Student: The target is a putative Zn-dependent protease from Verrucomicrobiota. Its sequence is: MSDTPAPTVEELYDEASGHVALGELPEAIALYRRCVALQPDHFDSWHALGMALLRHGEVKEAIGAGLMATTLQPNDLLAWTALSQMYVTNKQIAEAEDAKSKARILSLGGKVVK

The binder is an antibody Fv, numbered sequentially along each chain, which starts as: VH: EVQLVQSGAEVKKPGSSVKVSCKASGGDFLTSAISWVRQAPGQGLEWMGGILPALYITNYAQKFQGRVTITADESTSTAYMELSSLRSEDTAVYYCARTMFEKNSSFIDSWGQGTLVTVSS VL: NFMLTQPHSVSESPGKTVTISCTRSSGSIRSPSVYWYQQRPGSAPTTVIYRGDERPSGVPDRFSGSIDSSSNSASLTISGLKTEDEADYYCQSRDNTDTPYVFGGGTKLTVL

Predicted starting complex, target first:
């Protein structure tokens, strides 16, 4: 048995975010992937993973994470904005327009899911 | 409504492998999770592992680590569970189950019909 | 790494009320929350309570769930018992570390 307890999802998430701040994207991505494997309904980890993947140039994986983020929090403006950017980057214009329209609804005080 | 339809019953010899399929219809396959849960005769439910198709992230119960492989095919909306090095103790009904996600929460919202795997010599 | 403990069996007469307990050995029963499944003989499980006390569409309101933080336990209560409620009942929770889904041992409900 290890002398230290296994890290919590929140501890892994905080460590991953530190790597993002230092521009160490592969390290951040590996830790965020551990976060969502341990807690698949952790919105913050999916959103952060998607953004890190996008910055690192892994756009198809970023879209997967962005889709999970908008599923977990369909009324989060930044989740839809990120998903739209991912779709633009992957040249999926129809999907990007759909995500952008949802971000616009939210920016005006509406709800995507009531 | 999500329906999960599993492959048919199997009879296997000790030491062999089995691969059970689980086809999802309805719902969004890419943004859900598929778990595999087994139930030995007269016993309770035992979680084996699951897959998040969005990023092909798998997680396995430690008891099955090294013997179980869970995969997904997005184009057919089908998940698979393969269990190797079968023993008589692996005789069970194997269920797939779909996990629905909401704000920082998840729960199983639908179950397949079950697949009986019998391991006998 | 934790266990969920349920009684092995409970029984009660039609029209009466039964409560099935589910005690968590370590970590909080509240987070992550508790889910309940019904399994009739020969059938796949179905969800009857999620998030501790919420019912899916189609589950009768005589099924209810509750959480007791002081005993670190959850309860499934079935009032107005019907013979069709005879089934095995499982609680389930998960862990934010290395054991995502843990089921209780199950409770056989007999309606006499």
């Amino acid at each position: 048995m290890s002398d230290t307890p296994a890290p919590t999802v929140e501890e892994l998430y905080d460590e991953a975010s530190g790597h993002v701040a230092l521009g160490e994207l592969p390290e951040a991505i590996a830790l965020y992937r551990r976060c969502v494997a341990l807690q698949p309904d952790h919105f913050d980890s999916w959103h952060a993973l998607g953004m890190a993947l996008l910055r690192h140039g892994e756009v198809k994986e970023a879209i997967g994470a962005g889709l999970m983020a908008t599923t977990l929090q369909p009324n989060d403006l930044l989740a839809w904005t990120a998903l739209s950017q991912m779709y633009v980057t992957n040249k999926q214009i129809a999907e990007a327009e759909d995500a952008k329209s949802k971000a616009r609804i939210l920016s005006l005080g509406g709800k995507v899911v009531k | 409504e999500v329906q999960l339809v599993q492959s048919g019953a199997e009879v296997k010899k000790p030491g062999s492998s089995v691969k059970v399929s689980c086809k999802a219809s309805g719902g969004d396959f890419l943004t859900s999770a598929i778990s595999w849960v087994r139930q030995a005769p007269g016993q309770g439910l035992e979680w084996m592992g699951g897959i998040l198709p969005a990023l092909y992230i798998t997680n396995y119960a430690q008891k099955f680590q090294g013997r179980v492989t869970i995969t997904a095919d997005e184009s057919t909306s089908t998940a698979y569970m393969e269990l190797s090095s079968l023993r008589s103790e692996d005789t069970a009904v194997y269920y797939c189950a779909r996990t629905m996600f909401e704000k920082n929460s998840s729960f199983i919202d639908s179950w397949g019909q079950g697949t009986l795997v019998t391991v006998s010599s | 790494n934790f266990m969920l403990t349920q009684p092995h069996s409970v029984s009660e007469s039609p029209g009466k009320t039964v409560t099935i307990s589910c005690t968590r050995s370590s970590g909080s029963i509240r987070s992550p929350s508790v889910y309940w499944y019904q399994q009739r003989p020969g059938s796949a499980p179905t969800t009857v309570i999620y998030r501790g006390d919420e019912r899916p569409s189609g589950v009768p309101d005589r099924f209810s769930g509750s959480i007791d933080s002081s005993s670190n336990s959850a309860s499934l209560t079935i009032s107005g018992l019907k013979t069709e409620d005879e089934a095995d009942y499982y609680c389930q929770s998960r862990d934010n570390t290395d054991t995502p889904y843990v089921f209780g041992g199950g409770t056989k409900l007999t309606v006499l």

What is the site like?

Tutor: It is mostly helical, with hydrophobic target residues such as Trp46, Met68 and Leu72, plus a loop carrying Pro40 and Asp41. All structures and outcomes here are computed, with no experiment behind them.

Student: Does the mutant with heavy-chain Ile57Thr and Glu102Ile show enhanced affinity over the start?

Tutor: No, predicted affinity is greatly diminished. Ile57 rests against target Ala37 and Trp46, while Glu102 only grazes target Leu72. The mutant has no reliable pose, so it is only an inference that the smaller, polar threonine covers that hydrophobic patch poorly.

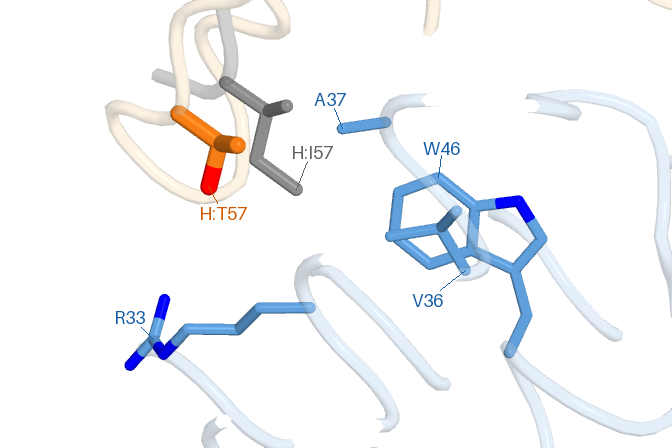
Heavy-chain Ile57Thr near target Ala37 and Trp46, with the old side chain gray, the new one orange and target residues blue. The close-ups each come from a single predicted structure, whose polar contacts are dashed; the description keeps to bonds found in a majority of the models.

Student: Were the binder to carry heavy-chain Asn59Asp and light-chain Asn96Asp, how would it fare?

Tutor: Likely far worse than the start. Asn59 hydrogen-bonds to the backbone of target Ala37, and Asn96 brushes target Val9, Leu38 and Gln39. No convincing complex emerges. Aspartate adds charge and lacks asparagine's side-chain hydrogen-bond donor, which may matter at either position.

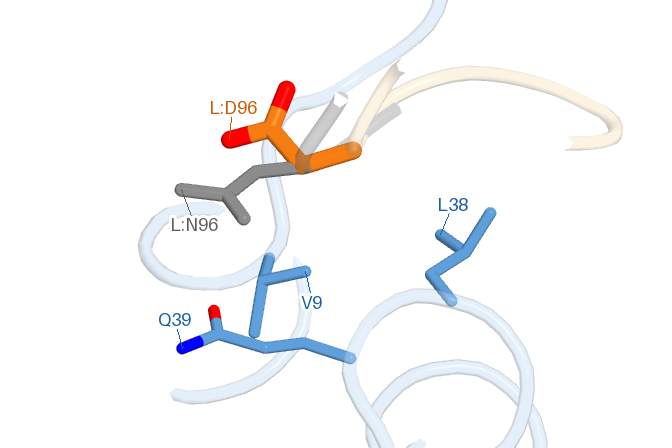
Light-chain Asn96Asp beside target Val9, Leu38 and Gln39.

Student: I wonder how heavy-chain Ile57Thr and Ser106Thr, with light-chain Arg94Val, affect recognition.

Tutor: Predicted recognition suffers badly. Ser106 hydrogen-bonds to target Asp41 through both backbone and side chain, and Arg94 forms a salt bridge with the same carboxylate. The mutant cannot be placed confidently. Disturbing that network could be responsible, but so could Ile57Thr.

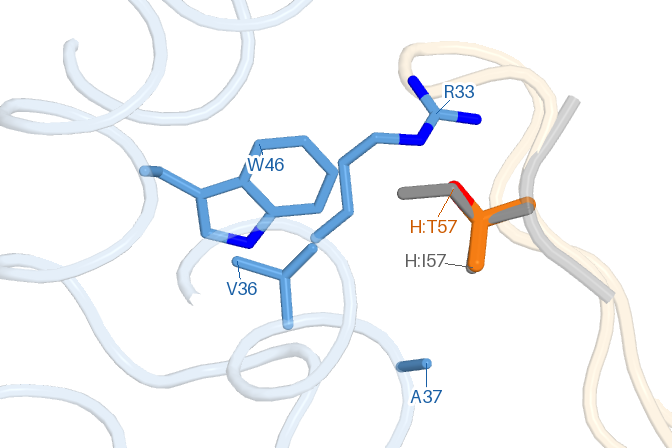
Heavy-chain Ile57Thr, laid onto the earlier design's pose, near target Ala37 and Trp46.

Student: Do heavy-chain Ala54Tyr and Ser105Asn, with light-chain Arg94Tyr, enhance affinity?

Tutor: No, it is predicted to fall sharply. Ala54 sits against target Gly64 and Met68, while the Ser105 backbone and Arg94 engage target Asp41. The new contacts are uncertain. Glycine lets a partner approach a helix closely, so there may be no room for tyrosine at heavy-chain 54.

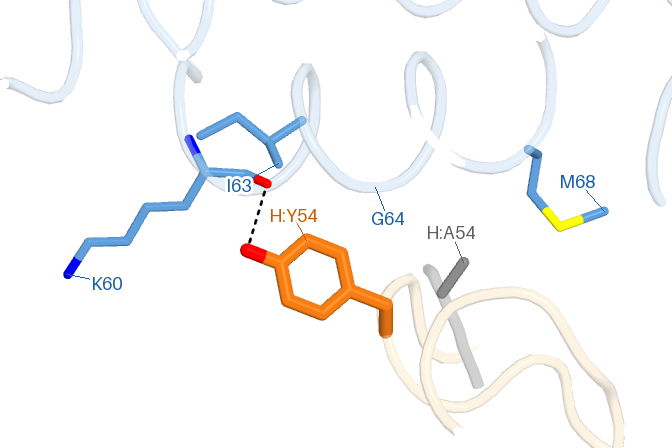
Heavy-chain Ala54Tyr with target Lys60, Ile63, Gly64 and Met68.

Student: How would a binder with heavy-chain Leu55Tyr and Lys103Thr fare?

Tutor: Likely worse than the start. Leu55 lies against target Trp46, Glu61 and Ala65, and its backbone bonds to target Arg33. Lys103 pairs backbone to backbone with target Leu72. There is no dependable new pose, but threonine could in principle keep a backbone bond, making the bulky tyrosine my suspect.

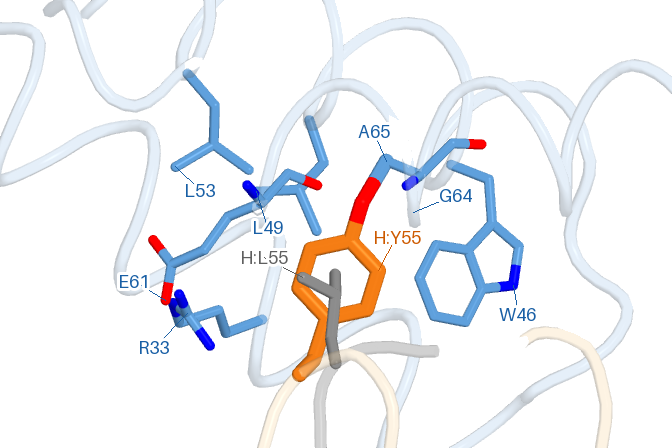
Heavy-chain Leu55Tyr among target Arg33, Trp46, Glu61 and Ala65.

Student: What happens to recognition with heavy-chain Leu55Ala plus light-chain Arg94Tyr and Asn96Phe?

Tutor: It looks essentially the same in the prediction, so the start remains the best design so far. Ala55 keeps the bond to target Arg33 and the contact with Trp46, but no longer reaches Glu61 or Ala65. Tyr94 loses the salt bridge, heavy-chain Ser106 loses its packing against target Asp41, and Phe96 settles against target Gln39. Either those losses cost little or the phenylalanine offsets them.

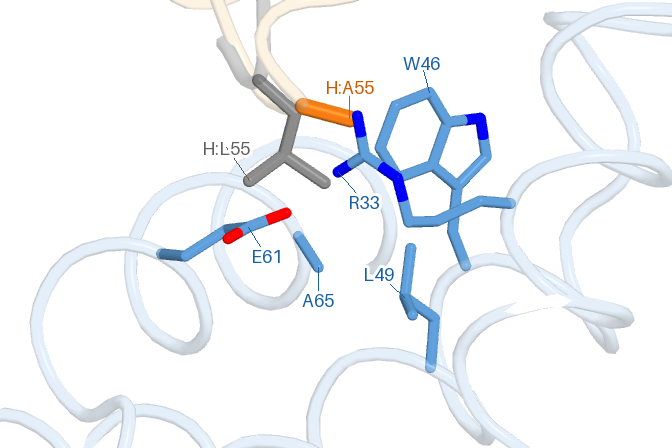
Heavy-chain Leu55Ala with target Arg33, Trp46, Glu61 and Ala65.

Student: Does the heavy-chain Asn59Tyr and Phe101Gly mutant show enhanced affinity?

Tutor: No, computed affinity is much diminished. The Phe101 ring spans target Pro40, Asp41, Met68 and Leu72. Glycine removes that ring and probably loosens the loop, while tyrosine may disrupt Asn59's bond to target Ala37. With no credible pose, the effects cannot be separated.

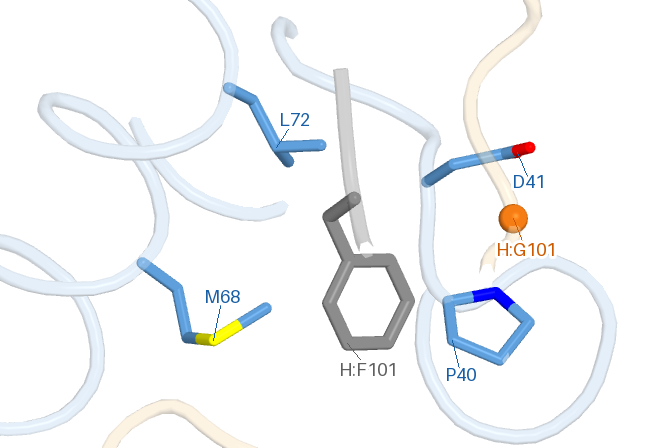
Heavy-chain Phe101Gly, laid onto the earlier design's pose, with target Pro40, Asp41, Met68 and Leu72.

Student: Were it to carry heavy-chain Leu55Phe and Phe101Thr, how would it do?

Tutor: Likely far worse, with no settled pose. Threonine is probably too short to reach from target Pro40 to Leu72 as Phe101 does, and a rigid ring replacing Leu55 may crowd target Trp46.

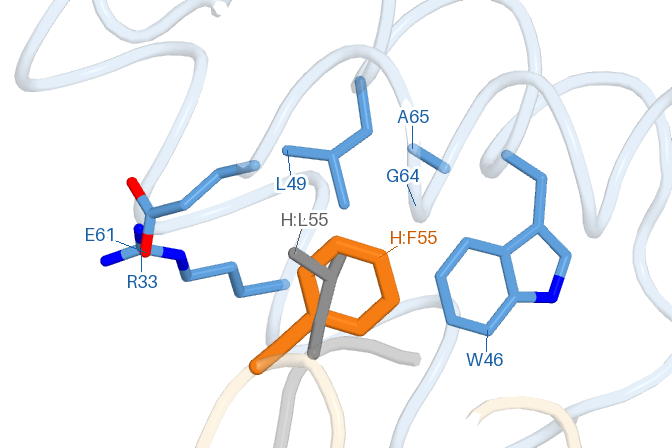
Heavy-chain Leu55Phe near target Trp46, Leu49, Glu61 and Ala65.

Student: Help me understand the effect of heavy-chain Ala54Leu and Ser106Asn on recognition.

Tutor: Modelled recognition suffers severely, and the binder's placement is unclear. Both mutations enlarge a small residue that lies directly against the target, Ala54 at target Gly64 and Ser106 at target Asp41. Crowding at either is plausible.

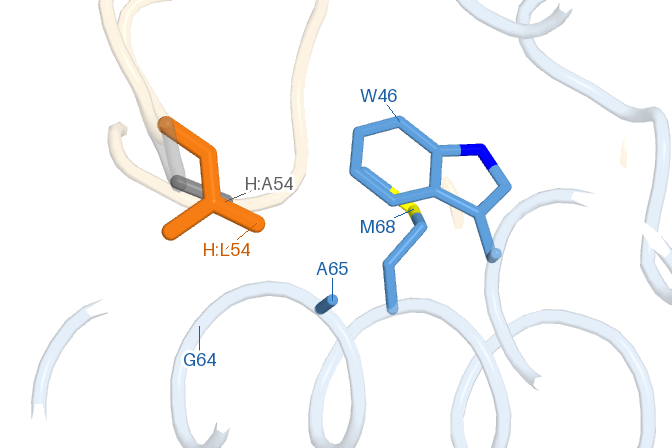
Heavy-chain Ala54Leu beside target Trp46, Gly64, Ala65 and Met68.

Student: Is affinity enhanced by heavy-chain Thr31Met and Ser106Arg?

Tutor: No, it is expected to drop steeply. Thr31 nestles against target Leu67, Met68 and Thr71, and methionine is longer and unbranched. Arginine might seem a natural partner for target Asp41, but probably cannot reproduce serine's close hydrogen-bond geometry. No trustworthy pose is available to check this.

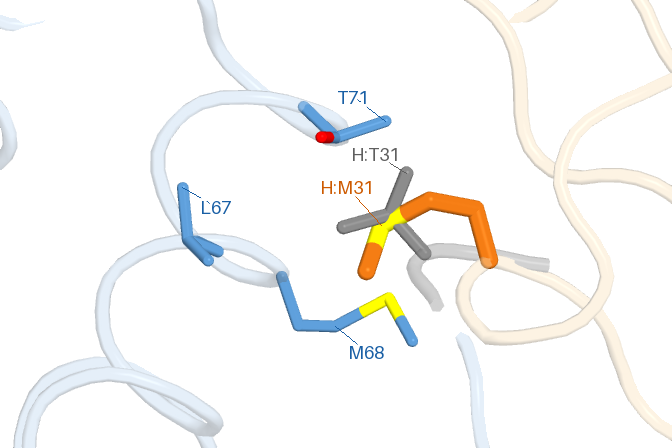
Heavy-chain Thr31Met with target Leu67, Met68 and Thr71.

Student: How would heavy-chain Thr31Arg, Phe101Ile and Ser106His fare together?

Tutor: Likely far worse than the start, again without a clear pose. They put a charge beside target Leu67 and Met68, remove the aromatic ring at target Pro40, and add bulk at target Asp41. Any of these could contribute.

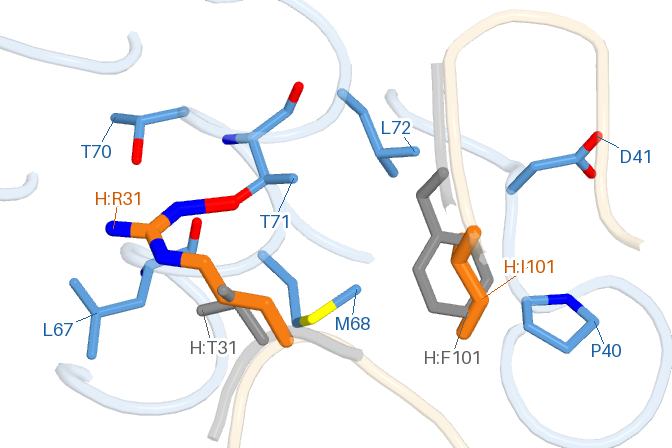
Heavy-chain Phe101Ile and Thr31Arg with target Pro40, Asp41, Leu67, Met68, Thr71 and Leu72.

Student: I wonder what heavy-chain Leu52Ile and Glu102Ser do to recognition.

Tutor: Predicted recognition improves, and this becomes the best design so far. Ile52 keeps leucine's contacts with target Pro40 and Trp46, and Ser102 only skims target Thr71 and Leu72. Nearby, heavy-chain Asn104 gains a hydrogen bond to target Gln73, and heavy-chain Leu55 trades target Glu61 for Gly64. The altered branching or the smaller, neutral serine may help the loops settle, but neither is tested alone.

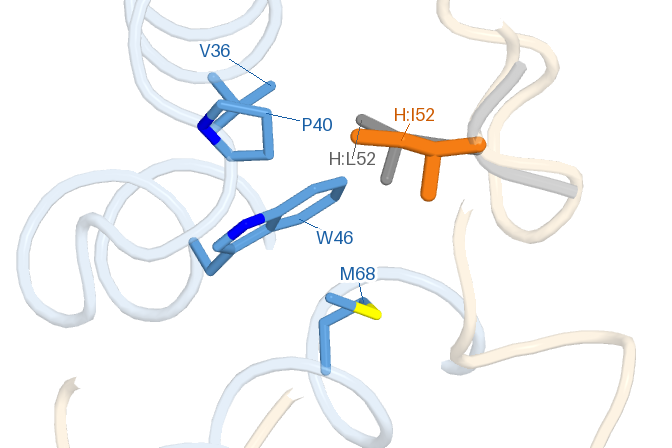
Heavy-chain Leu52Ile among target Val36, Pro40, Trp46 and Met68.

Student: Does adding heavy-chain Ser105Thr and light-chain Pro32Arg enhance affinity over that design?

Tutor: Yes, predicted affinity is enhanced, and both are kept. Ser105 by now only brushes target Asp41 and Leu72, and threonine does likewise. Neither proline nor arginine at light-chain 32 makes lasting contact with the target, so the contacts do not explain the gain.

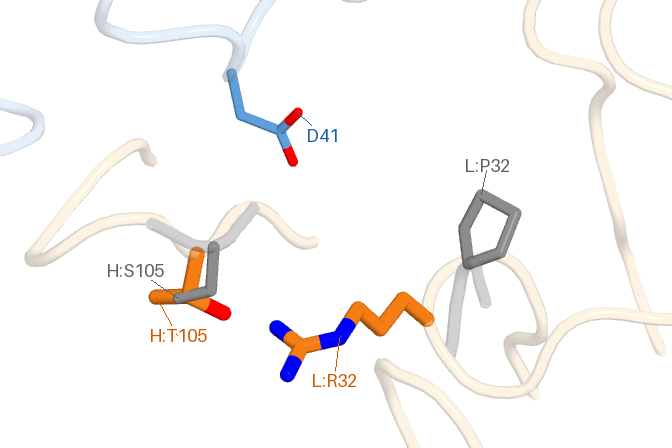
Heavy-chain Ser105Thr and light-chain Pro32Arg with target Asp41.

Student: Were that binder to carry heavy-chain Leu55Arg and Ser102Gln, how would it fare?

Tutor: Likely far worse than the best design so far. Leu55 at this stage touches target Trp46, Leu49, Glu61 and Ala65. The mutant's pose is unresolved, but a long, charged arginine may suit this largely hydrophobic spot near target Arg33 poorly, despite the glutamate. Glutamine also restores bulk beside target Leu72.

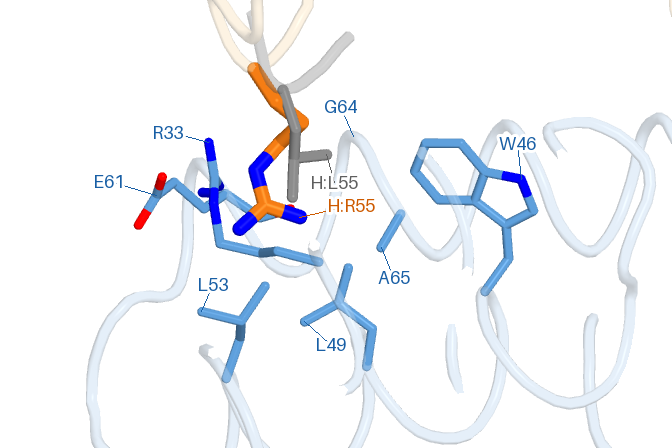
Heavy-chain Leu55Arg, laid onto the earlier design's pose, near target Arg33, Trp46, Leu49 and Glu61.

Student: How do heavy-chain Ala54Gly and Thr105Asn affect recognition?

Tutor: It suffers greatly in the prediction, so neither is kept. Gly54 loses alanine's contact with target Gly64, Asn105 grazes target Leu72 but no longer Asp41, and heavy-chain Asn104 stops packing against target Gln73. The alanine methyl may fill a small gap, though the asparagine could share the blame.

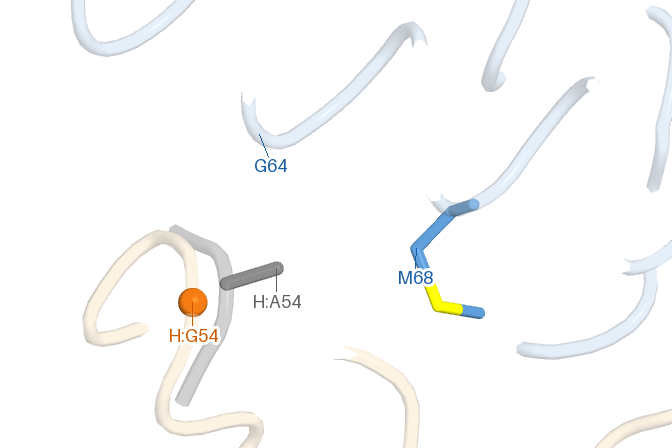
Heavy-chain Ala54Gly opposite target Gly64 and Met68.

Student: Does the light-chain Asp98Ser and Thr99Pro mutant show enhanced affinity over the best design so far?

Tutor: Yes, computed affinity is enhanced, and both carry forward. Pro99 rests on target Leu38, where threonine had no stable contact. Asp98 skimmed target Ala6 and Leu38, and serine skims only the latter. Light-chain Thr97 picks up target Pro7, and heavy-chain Ser106 regains a backbone bond to target Asp41 that had lapsed. Proline may offer nonpolar surface and a stiffer loop, although removing the charge could also help.

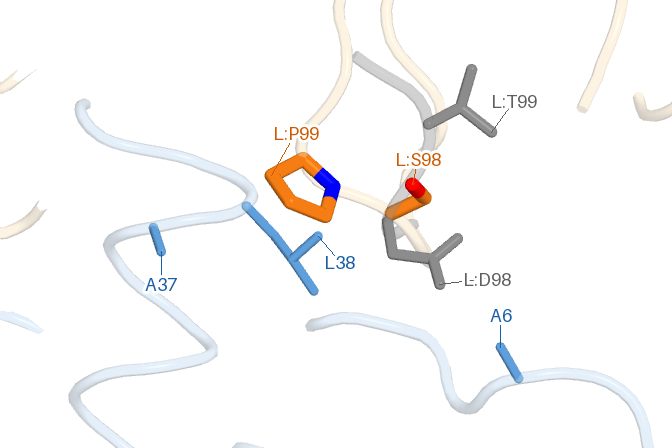
Light-chain Asp98Ser and Thr99Pro near target Ala6, Ala37 and Leu38.

Student: How would it fare with heavy-chain Met100Ala and Lys103Asn, plus light-chain Pro100Val?

Tutor: Likely better, and all three are kept. Asn103 preserves the backbone bond to target Leu72, and neither chain's residue 100 steadily touches the target before or after. Light-chain Arg94 gains packing with target Leu38, and light-chain Pro99 with target Ala37. Meanwhile heavy-chain Leu55 leaves target Ala65, heavy-chain Ile57 leaves target Trp46, and light-chain Thr97 leaves target Pro7. The benefit may be indirect, through loop shape.

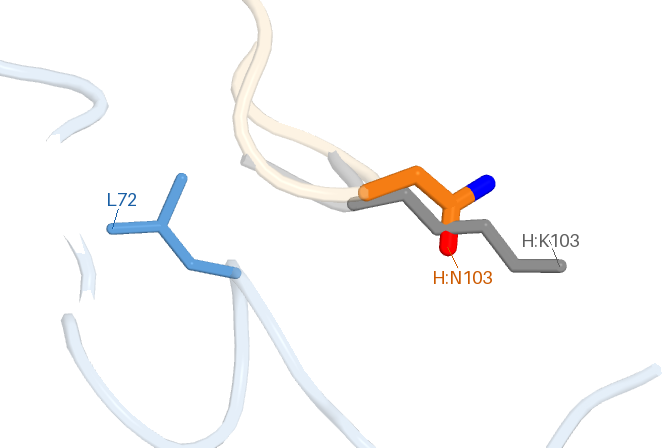
Heavy-chain Lys103Asn beside target Leu72.

Student: Which design is best overall?

Tutor: That one, with a confidently modelled interface and a far better predicted result than the start. It carries heavy-chain Leu52Ile, Met100Ala, Glu102Ser, Lys103Asn and Ser105Thr, and light-chain Pro32Arg, Asp98Ser, Thr99Pro and Pro100Val.

Its sequence is: VH: EVQLVQSGAEVKKPGSSVKVSCKASGGDFLTSAISWVRQAPGQGLEWMGGIIPALYITNYAQKFQGRVTITADESTSTAYMELSSLRSEDTAVYYCARTAFSNNTSFIDSWGQGTLVTVSS VL: NFMLTQPHSVSESPGKTVTISCTRSSGSIRSRSVYWYQQRPGSAPTTVIYRGDERPSGVPDRFSGSIDSSSNSASLTISGLKTEDEADYYCQSRDNTSPVYVFGGGTKLTVL

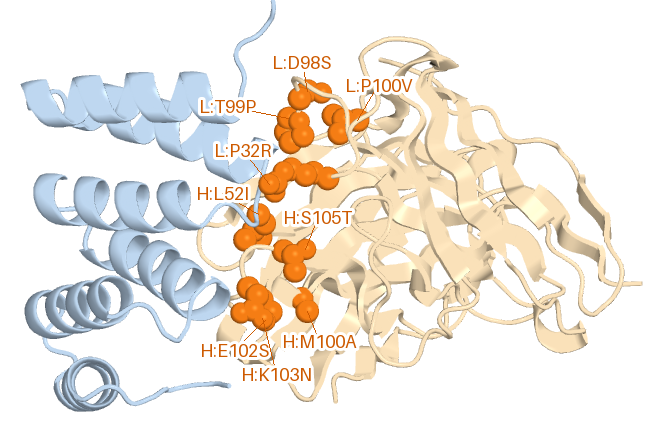
The whole final complex, with the target pale blue, the binder pale orange and side chains that differ from the start as orange spheres.

Student: So what does this target want from a binder?

Tutor: The predictions favor a closely fitted, mostly hydrophobic heavy-chain core. Aromatic Phe101 spans target Pro40, Asp41, Met68 and Leu72. Aliphatic Ile52 and Leu55 meet target Trp46, Ile57 covers target Ala37, small Ala54 faces target Gly64, and compact Thr31 lies on target Leu67, Met68 and Thr71.

Around that core they favor short polar residues: heavy-chain Ser106 bonding to target Asp41, and heavy-chain Asn104 to target Gln73, with the backbone at heavy-chain 103 and 104 holding target Leu72. Light-chain Arg94 and Pro99 cover target Leu38, the arginine now bonding to its backbone in place of the original salt bridge.

Because the mutations come in groups, individual lessons are inferences. Still, the predictions disfavor every mutant that replaces heavy-chain Thr31, Ala54, Ile57, Asn59, Phe101 or Ser106, or puts an aromatic residue or arginine at heavy-chain 55. They favor keeping the core's size and chemistry while adjusting the loop residues around it.